The target was a Streptomyces killer toxin-like beta/gamma crystallin domain-containing protein from Actinomycetes, or possibly one domain of it: MAVLTALAGTLTTVLTASPAAAAGCYEGAVSFPTQNLTVGSIRYLPSASSYYTTSSRCSDIQIDLTNNGDVYWDVRLCWWGGTCKPYQLVRANAGYVILATQVLDGTKFTIQIYNSFDWDYPVGGKVAA

The starting binder was a 117-residue nanobody: QVQLQESGGGLVEAGGSLRLSCLGSGLTSRLALMGWFRQAPGKEREFVASIFRRIGETNYADSVKGRFTISRDNAKNTVYLQMSSLKPEDTAVYYCAGILKTPNEVWGQGTQVTVSS

Predicted starting complex, target first:
């Protein structure tokens, strides 16, 4: 656990349970369908040409990845029209993982999932923001 | 299984340079993220640098930014730490570590770096 946090390259990136979310944060989560992702390619969420917007229901941006295996995916958050945060490892089937904390309501963002496996692999999940 | 073995440690004068190597063996295609940690006598182990094996993104501790460079050669299953402008406070045992795609972590045995003033 400590190695994962440190190797992800930030002092504040930790694999801990999310802070207690306000009621309704996860009720508004947006699903993205399980789809195969080709080796070495990036899946753009919600799509290559659109964005998510943060709501008053959540203070954080979180993702819950679904996959058939107990594996890490390479994931990063990108601000719309702006920069991306560093990649982090997100464990599939482990519930919601924080990508950013204390994000102002109405902030536009995208998420990128990189397939660093040696094979094509399906990924799906939910985004709470 | 993946094993990691460090090399390249030694004694170097302040202001000097040293390159550490971390050779991976076994099922190295399963490595997601590799990096370096260091531990000085009487201190906690601390992060130095990391690199994502496939995408190549790097990260550094603030204390080494601009002086150390992490890189990889996937064909040789090796990760390097090029250390420049070394200071006595860089003296430590340097450990190579990795996180696997199927969650697990692996560590090398460590290599001593001593920077003399």
């Amino acid at each position: 656990m400590a190695v994962l946090t440190a190797l992800a390259g930030t002092l504040t990136t930790v694999l801990t349970a999310s802070p207690a979310a306000a009621a309704g944060c996860y009720e508004g989560a947006v699903s993205f369908p399980t789809q195969n992702l080709t080796v070495g390619s990036i899946r753009y969420l919600p799509s290559a040409s659109s964005y998510y917007t943060t709501s008053s229901r959540c203070s954080d941006i979180q993702i819950d990845l679904t996959n058939n295996g107990d594996v890490y995916w390479d994931v990063r958050l990108c601000w719309w029209g702006g920069t991306c945060k560093p990649y982090q490892l997100v464990r599939a089937n482990a519930g919601y993982v924080i990508l950013a904390t204390q994000v102002l309501d109405g902030t536009k963002f995208t998420i990128q999932i990189y397939n660093s496996f040696d094979w094509d692999y399906p990924v799906g999940g939910k985004v709470a923001a | 299984q993946v094993q990691l073995q460090e090399s390249g440690g030694g004694l170097v004068e302040a202001g000097g340079s040293l390159r550490l190597s971390c050779l991976g063996s076994g099922l190295t295609s399963r490595l997601a993220l590799m990096g370096w940690f260091r531990q000085a006598p009487g201190k906690e182990r601390e992060f130095v640098a990391s690199i994502f094996r496939r995408i190549g993104e790097t990260n550094y501790a603030d204390s080494v930014k601009g002086r150390f460079t992490i890189s990889r050669d996937n064909a040789k299953n090796t990760v390097y730490l090029q250390m420049s402008s070394l200071k006595p406070e860089d003296t430590a045992v340097y450990y190579c570590a990795g996180i696997l795609k199927t969650p697990n972590e692996v560590w090398g045995q460590g290599t001593q770096v001593t920077v003399s003033s």

The site took in the target's strand residues Y72, D74, L89, R91 and Y114, loops around D70, Y87 and S116, and helical L4 and L7. Numbering runs sequentially along each chain, with no antibody scheme. All structures were computed, and every effect came from comparing predicted interfaces, with nothing measured. Each variant was built on the best design so far, called the template.

F52K+E57I changed CDR2, where F52 lay against target D74, Y87, Q88 and L89, and E57 touched P86 and Y87 while hydrogen-bonding to the Y87 backbone. The pair badly hurt predicted binding, leaving no reliable pose. Giving up an aromatic ring and a hydrogen-bond acceptor together may have unsettled this patch, though neither change was tested alone.

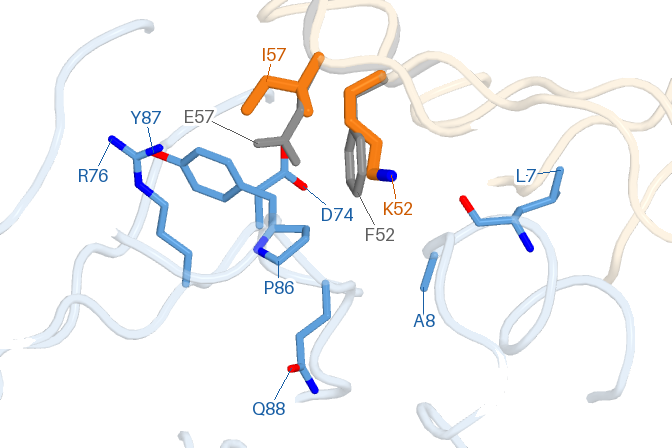
F52K+E57I laid onto the template's pose near target D74, P86 and Y87, with old side chains gray, new ones orange and target residues blue. Throughout, dashed lines are the polar contacts of just the one model drawn; the text goes by what most predictions agree on, which may be fewer bonds.

S29K lengthened a CDR1 residue that only grazed target D118. Predicted binding held steady, and the template stayed. The lysine rested against D118 without forming a salt bridge, so the opposite charges apparently added little.

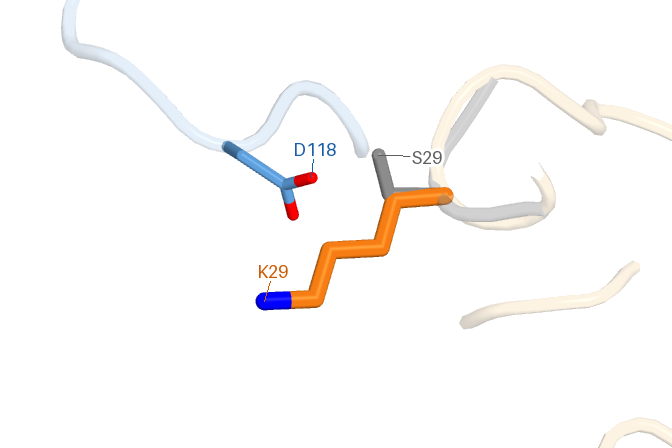
S29K beside target D118.

R53K+K101R swapped two basic residues. R53, in CDR2, brushed target D118, while K101, in CDR3, paired backbones with Y72, formed a salt bridge with D74, hydrogen-bonded to S116 and touched F117. Affinity was predicted to be neither gained nor lost, and the pair was set aside. K53 made no lasting contact. R101 kept the backbone pairing but bridged to D118 instead of D74, perhaps an even trade.

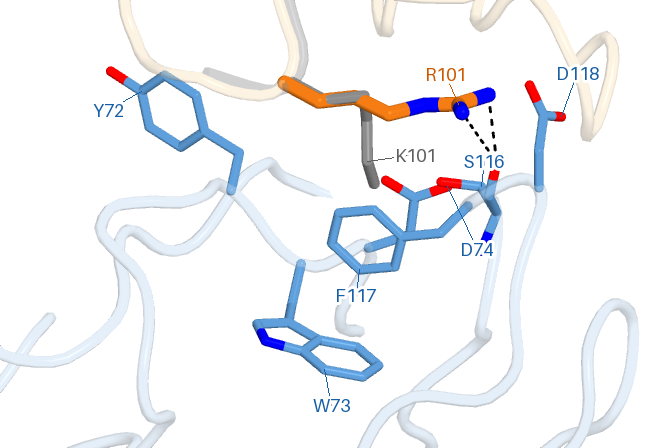
K101R among target Y72, D74, S116, F117 and D118.

L33P+G35V altered CDR1, where L33 leaned on target L7 and L89, and G35 just reached L7. The modelled association was strongly disfavored relative to the template, and no dependable pose emerged. Proline restricts the backbone and valine needs room that glycine does not, so either could have distorted the binding face.

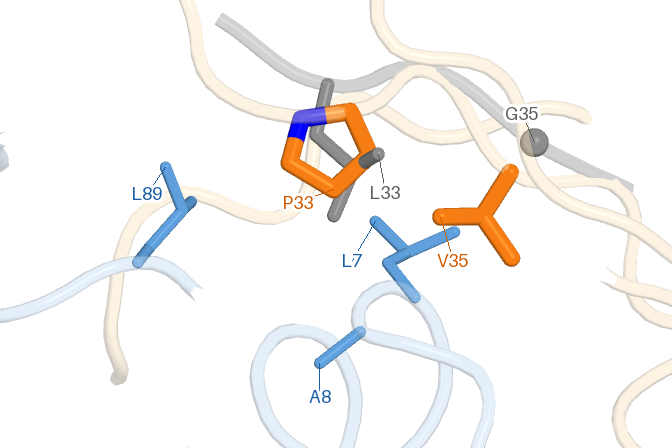
L33P+G35V laid onto the template's pose near target L7, A8 and L89.

N59Y replaced a CDR2 asparagine that sat against target G9. Introducing it lowered predicted binding sharply. The complex could not be placed with confidence, so the idea that the larger ring crowded the target remained a guess.

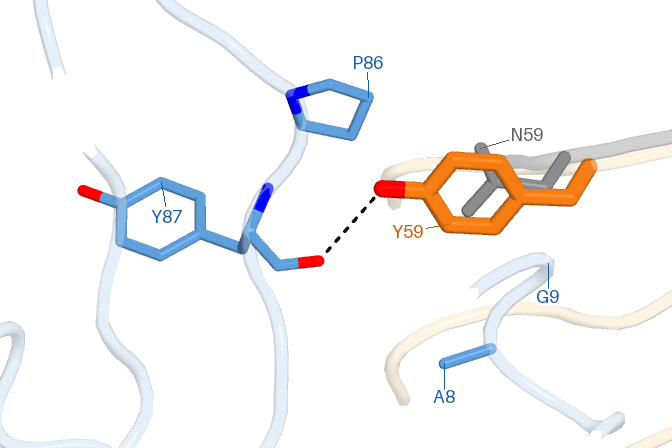
N59Y near target A8, G9, P86 and Y87.

R54F+A97L spanned CDR2 and CDR3. R54 hydrogen-bonded to the backbone of target S116 and F117 and formed a salt bridge with D118, while A97 skimmed L7. Against the template, the variant lost heavily on predicted affinity. Either the ring or the enlarged side chain at 97 may have fitted poorly, but there was no trustworthy pose to tell them apart.

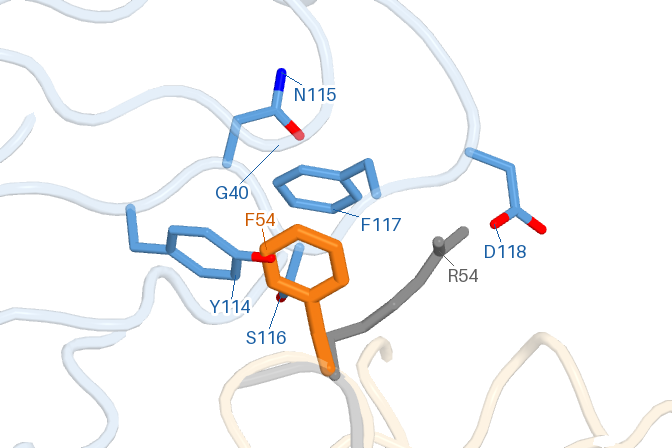
R54F laid onto the template's pose near target Y114, S116, F117 and D118.

R54I+K101R removed the same arginine from the target's S116 loop and again replaced the lysine that linked Y72, D74 and S116. The combination helped predicted binding and became the template. I54 simply rested on S116, and R101 kept the lysine's contacts, including the D74 salt bridge. Binder R30 also reached target W119, and binder I55 reached D74. The polar contacts of R54 were evidently dispensable here. Since K101R had earlier been neutral beside another change, the gain may have come from I54 or from the pairing.

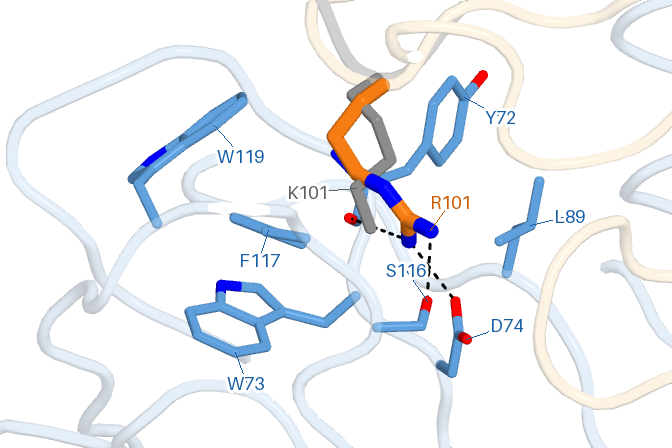
K101R among target Y72, D74, S116, F117 and W119.

N104S shortened a CDR3 residue with no persistent target contact. Predicted binding was higher, and S104 was carried into the template. The serine had no regular contact either, so the interface did not explain the gain. An effect on the loop's shape was one possibility.

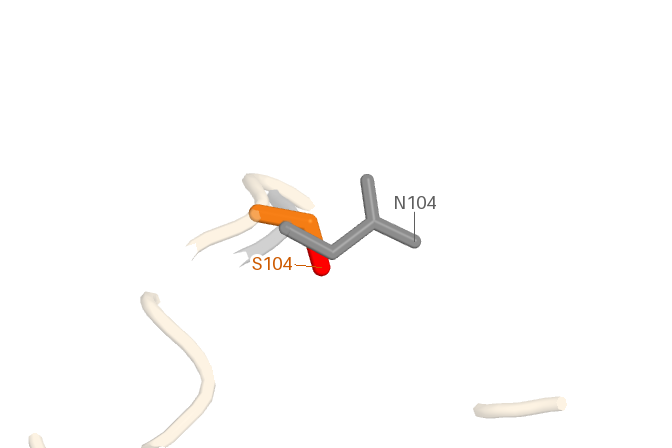
N104S, with no target residue near enough to be drawn.

L100E+P103I changed CDR3 at L100, which glanced off target Y72, and P103, which nestled against D70, V71, Y72 and R91. Much of the predicted affinity was lost as a result. Both new residues had the same neighbors as the old, but binder R101 lost its salt bridge with target D74 while gaining a hydrogen bond to the S116 backbone. The added negative charge or the missing proline may have shifted the loop.

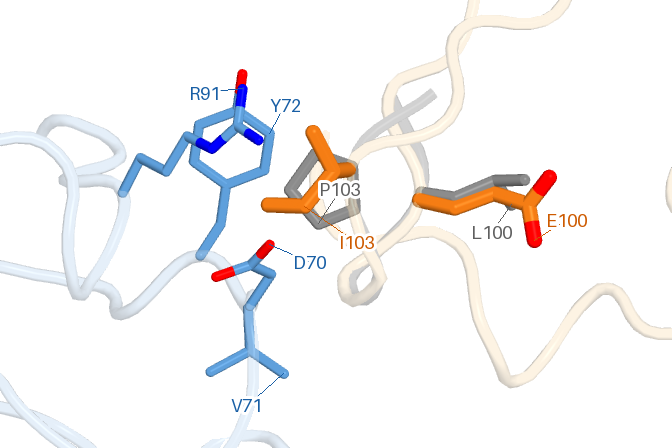
L100E+P103I near target D70, V71, Y72 and R91.

P103A took that proline alone from its place against the target's Y72 strand and neighboring loop. The modelled association was far less favorable than the template's. Alanine still touched target Y72 and R91 but no longer D70 or V71. Since isoleucine had kept those contacts in another poor variant, proline probably contributed backbone rigidity as well as surface.

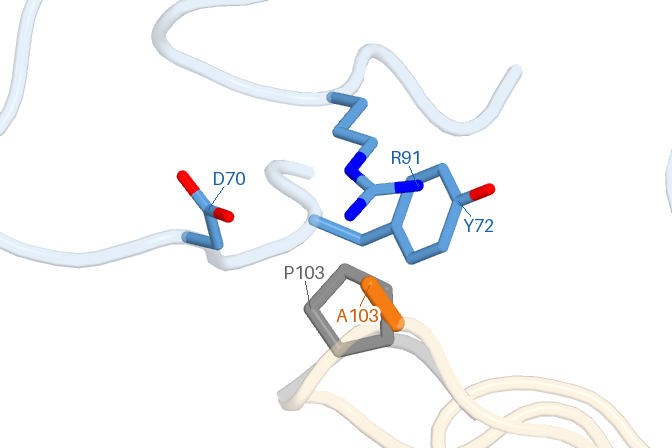
P103A near target D70, Y72 and R91, with the old binder laid onto the new pose.

E57S+T102R shortened the glutamate that held the target's Y87 backbone and enlarged a CDR3 threonine at the edge of D70 and V71. Introducing the pair lowered predicted binding, and it was dropped. R102 settled against target V71, and binder R101 exchanged packing on S116 for W119, but S57 hardly reached Y87. The lost backbone hydrogen bond was a plausible cost, though the arginine could have shared the blame.

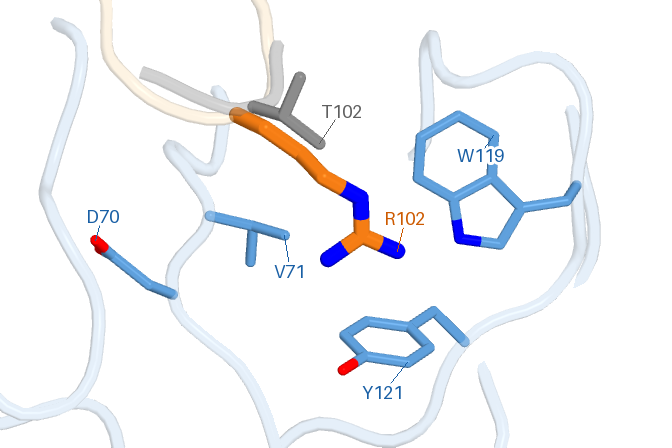
T102R near target D70, V71, W119 and Y121, with the old binder laid onto the new pose.

I54K put a positive charge back where isoleucine rested on target S116. The variant tied with the template on predicted affinity, so I54 stayed. Lysine kept the S116 contact and added a salt bridge with D118, while binder S29 lost a hydrogen bond it had been making to that aspartate. One partner for D118 seemed merely to replace another.

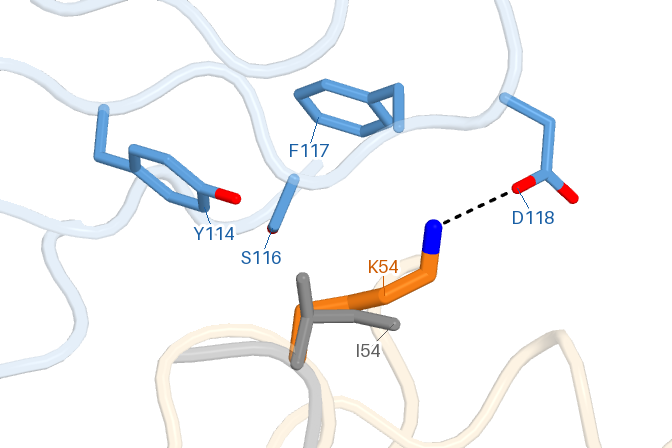
I54K near target Y114, S116, F117 and D118, with the old binder laid onto the new pose.

R53W+L100M changed a CDR2 arginine that by now had no stable target contact, along with the leucine at the fringe of target Y72. Together they helped predicted binding and were carried forward. Neither new side chain engaged the target more than before. However, binder R30 gained a salt bridge with target D118 and a hydrogen bond to the S116 backbone, while binder S29 let go of D118 and R101 stopped packing on S116. The benefit was probably indirect and could not be assigned to either change.

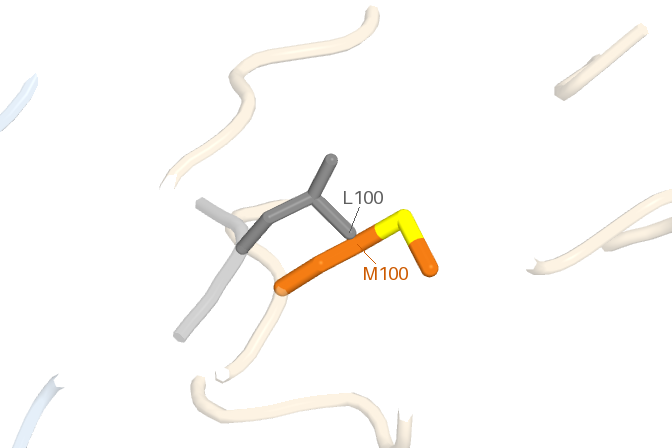
L100M with the old binder laid onto the new pose, and no target residue near enough to be drawn.

I55V+E57P altered CDR2 at I55, which lay against target D74, Y87 and Y114, and at the glutamate bonded to the Y87 backbone. Predicted binding was much lower. Valine kept the same neighbors, but proline scarcely touched Y87 and could not supply the hydrogen bond. Binder F52 also lost target D74, and R30 lost its bond to S116. All the variants that replaced E57 had fared worse, which suggested that it mattered, although each carried a second change.

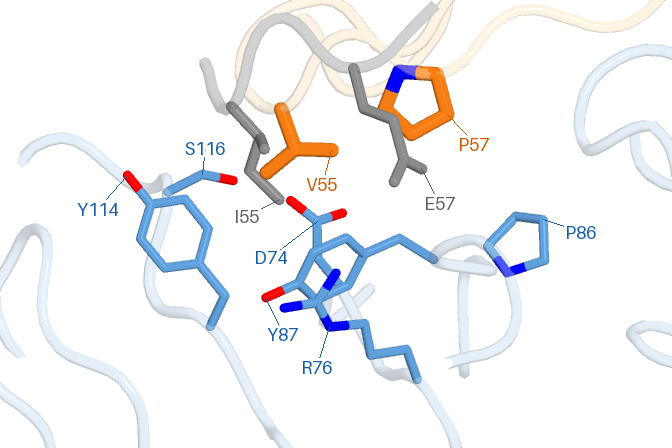
I55V+E57P near target D74, P86, Y87, Y114 and S116.

I54L+I55F replaced the adjacent isoleucines, the first on target S116 and the second against D74, Y87 and Y114. The predicted loss of affinity was large. L54 added a contact with Y114 and F55 kept the old partners, but binder R30 lost its S116 hydrogen bond and its packing on D118, and binder L33 came off target L89. A bulkier, differently branched loop tip may have pushed the rest of the binder out of position.

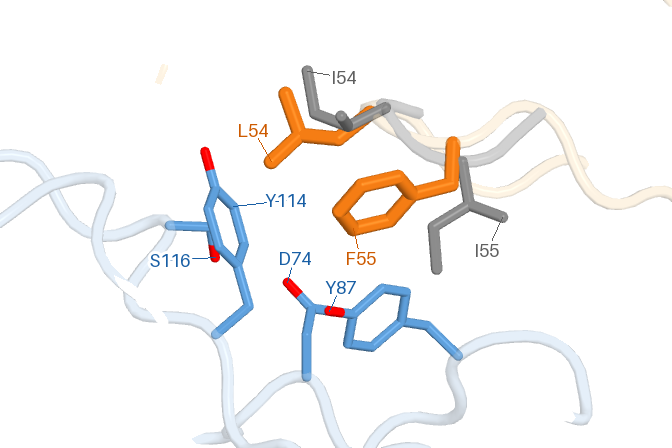
I54L+I55F near target D74, Y87, Y114 and S116, with the old binder laid onto the new pose.

I99L moved a single branch point in the CDR3 side chain that sat among target L4, Y72 and L89. The modelled association was heavily disfavored relative to the template. Leucine kept Y72 but traded L4 and L89 for L7 and A8, and binder R30 again lost its hydrogen bond to target S116. With size and hydrophobicity nearly unchanged, shape was the likely cause.

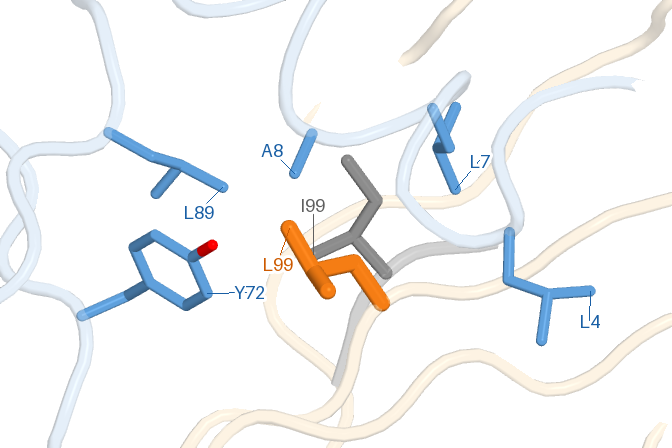
I99L among target L4, L7, A8, Y72 and L89.

The best design overall carried R53W+R54I+L100M+K101R+N104S, and had a confidently modelled interface and far better predicted binding than the start: QVQLQESGGGLVEAGGSLRLSCLGSGLTSRLALMGWFRQAPGKEREFVASIFWIIGETNYADSVKGRFTISRDNAKNTVYLQMSSLKPEDTAVYYCAGIMRTPSEVWGQGTQVTVSS

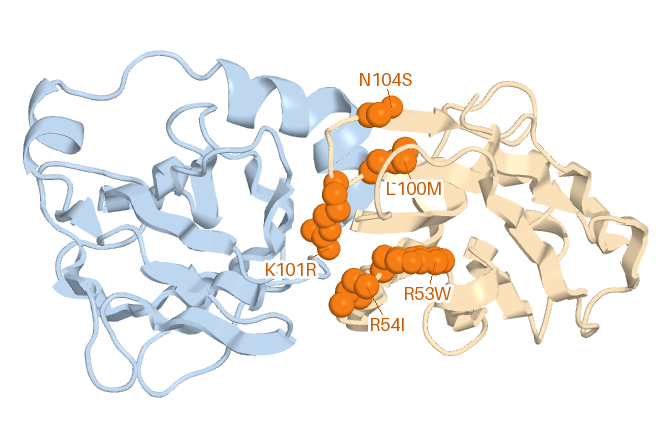
The final complex, with the target pale blue, the binder pale orange and side chains that differ from the start as orange spheres.

For this target, the predictions favored a precisely shaped CDR3. Binder position 99 wanted isoleucine against target L4, Y72 and L89, and 103 wanted proline against D70, V71, Y72 and R91, the two preferences best supported by single changes. Between them, a long basic residue at 101 paired backbones with target Y72 and reached D74. In CDR2, the favored arrangement was an aromatic F52 over the target's Y87 to L89 stretch, a compact I55 beside Y87 and Y114, and E57 accepting a hydrogen bond from the Y87 backbone, though that evidence came from paired changes. In CDR1, A32 and L33 covered target L89, and R30 held S116 and D118.

Binder position 54 accepted isoleucine or lysine, and offering target D118 another lysine brought no predicted gain. Positions 53, 100 and 104 had little or no contact yet featured in improved designs, so they were worth varying. The predictions argued against tyrosine at 59 and against even mild replacements at 99 and 103 and, less certainly, against new prolines at 33 or 57, aromatic rings at 54 or 55, added bulk at 35 or 97, and a negative charge at 100.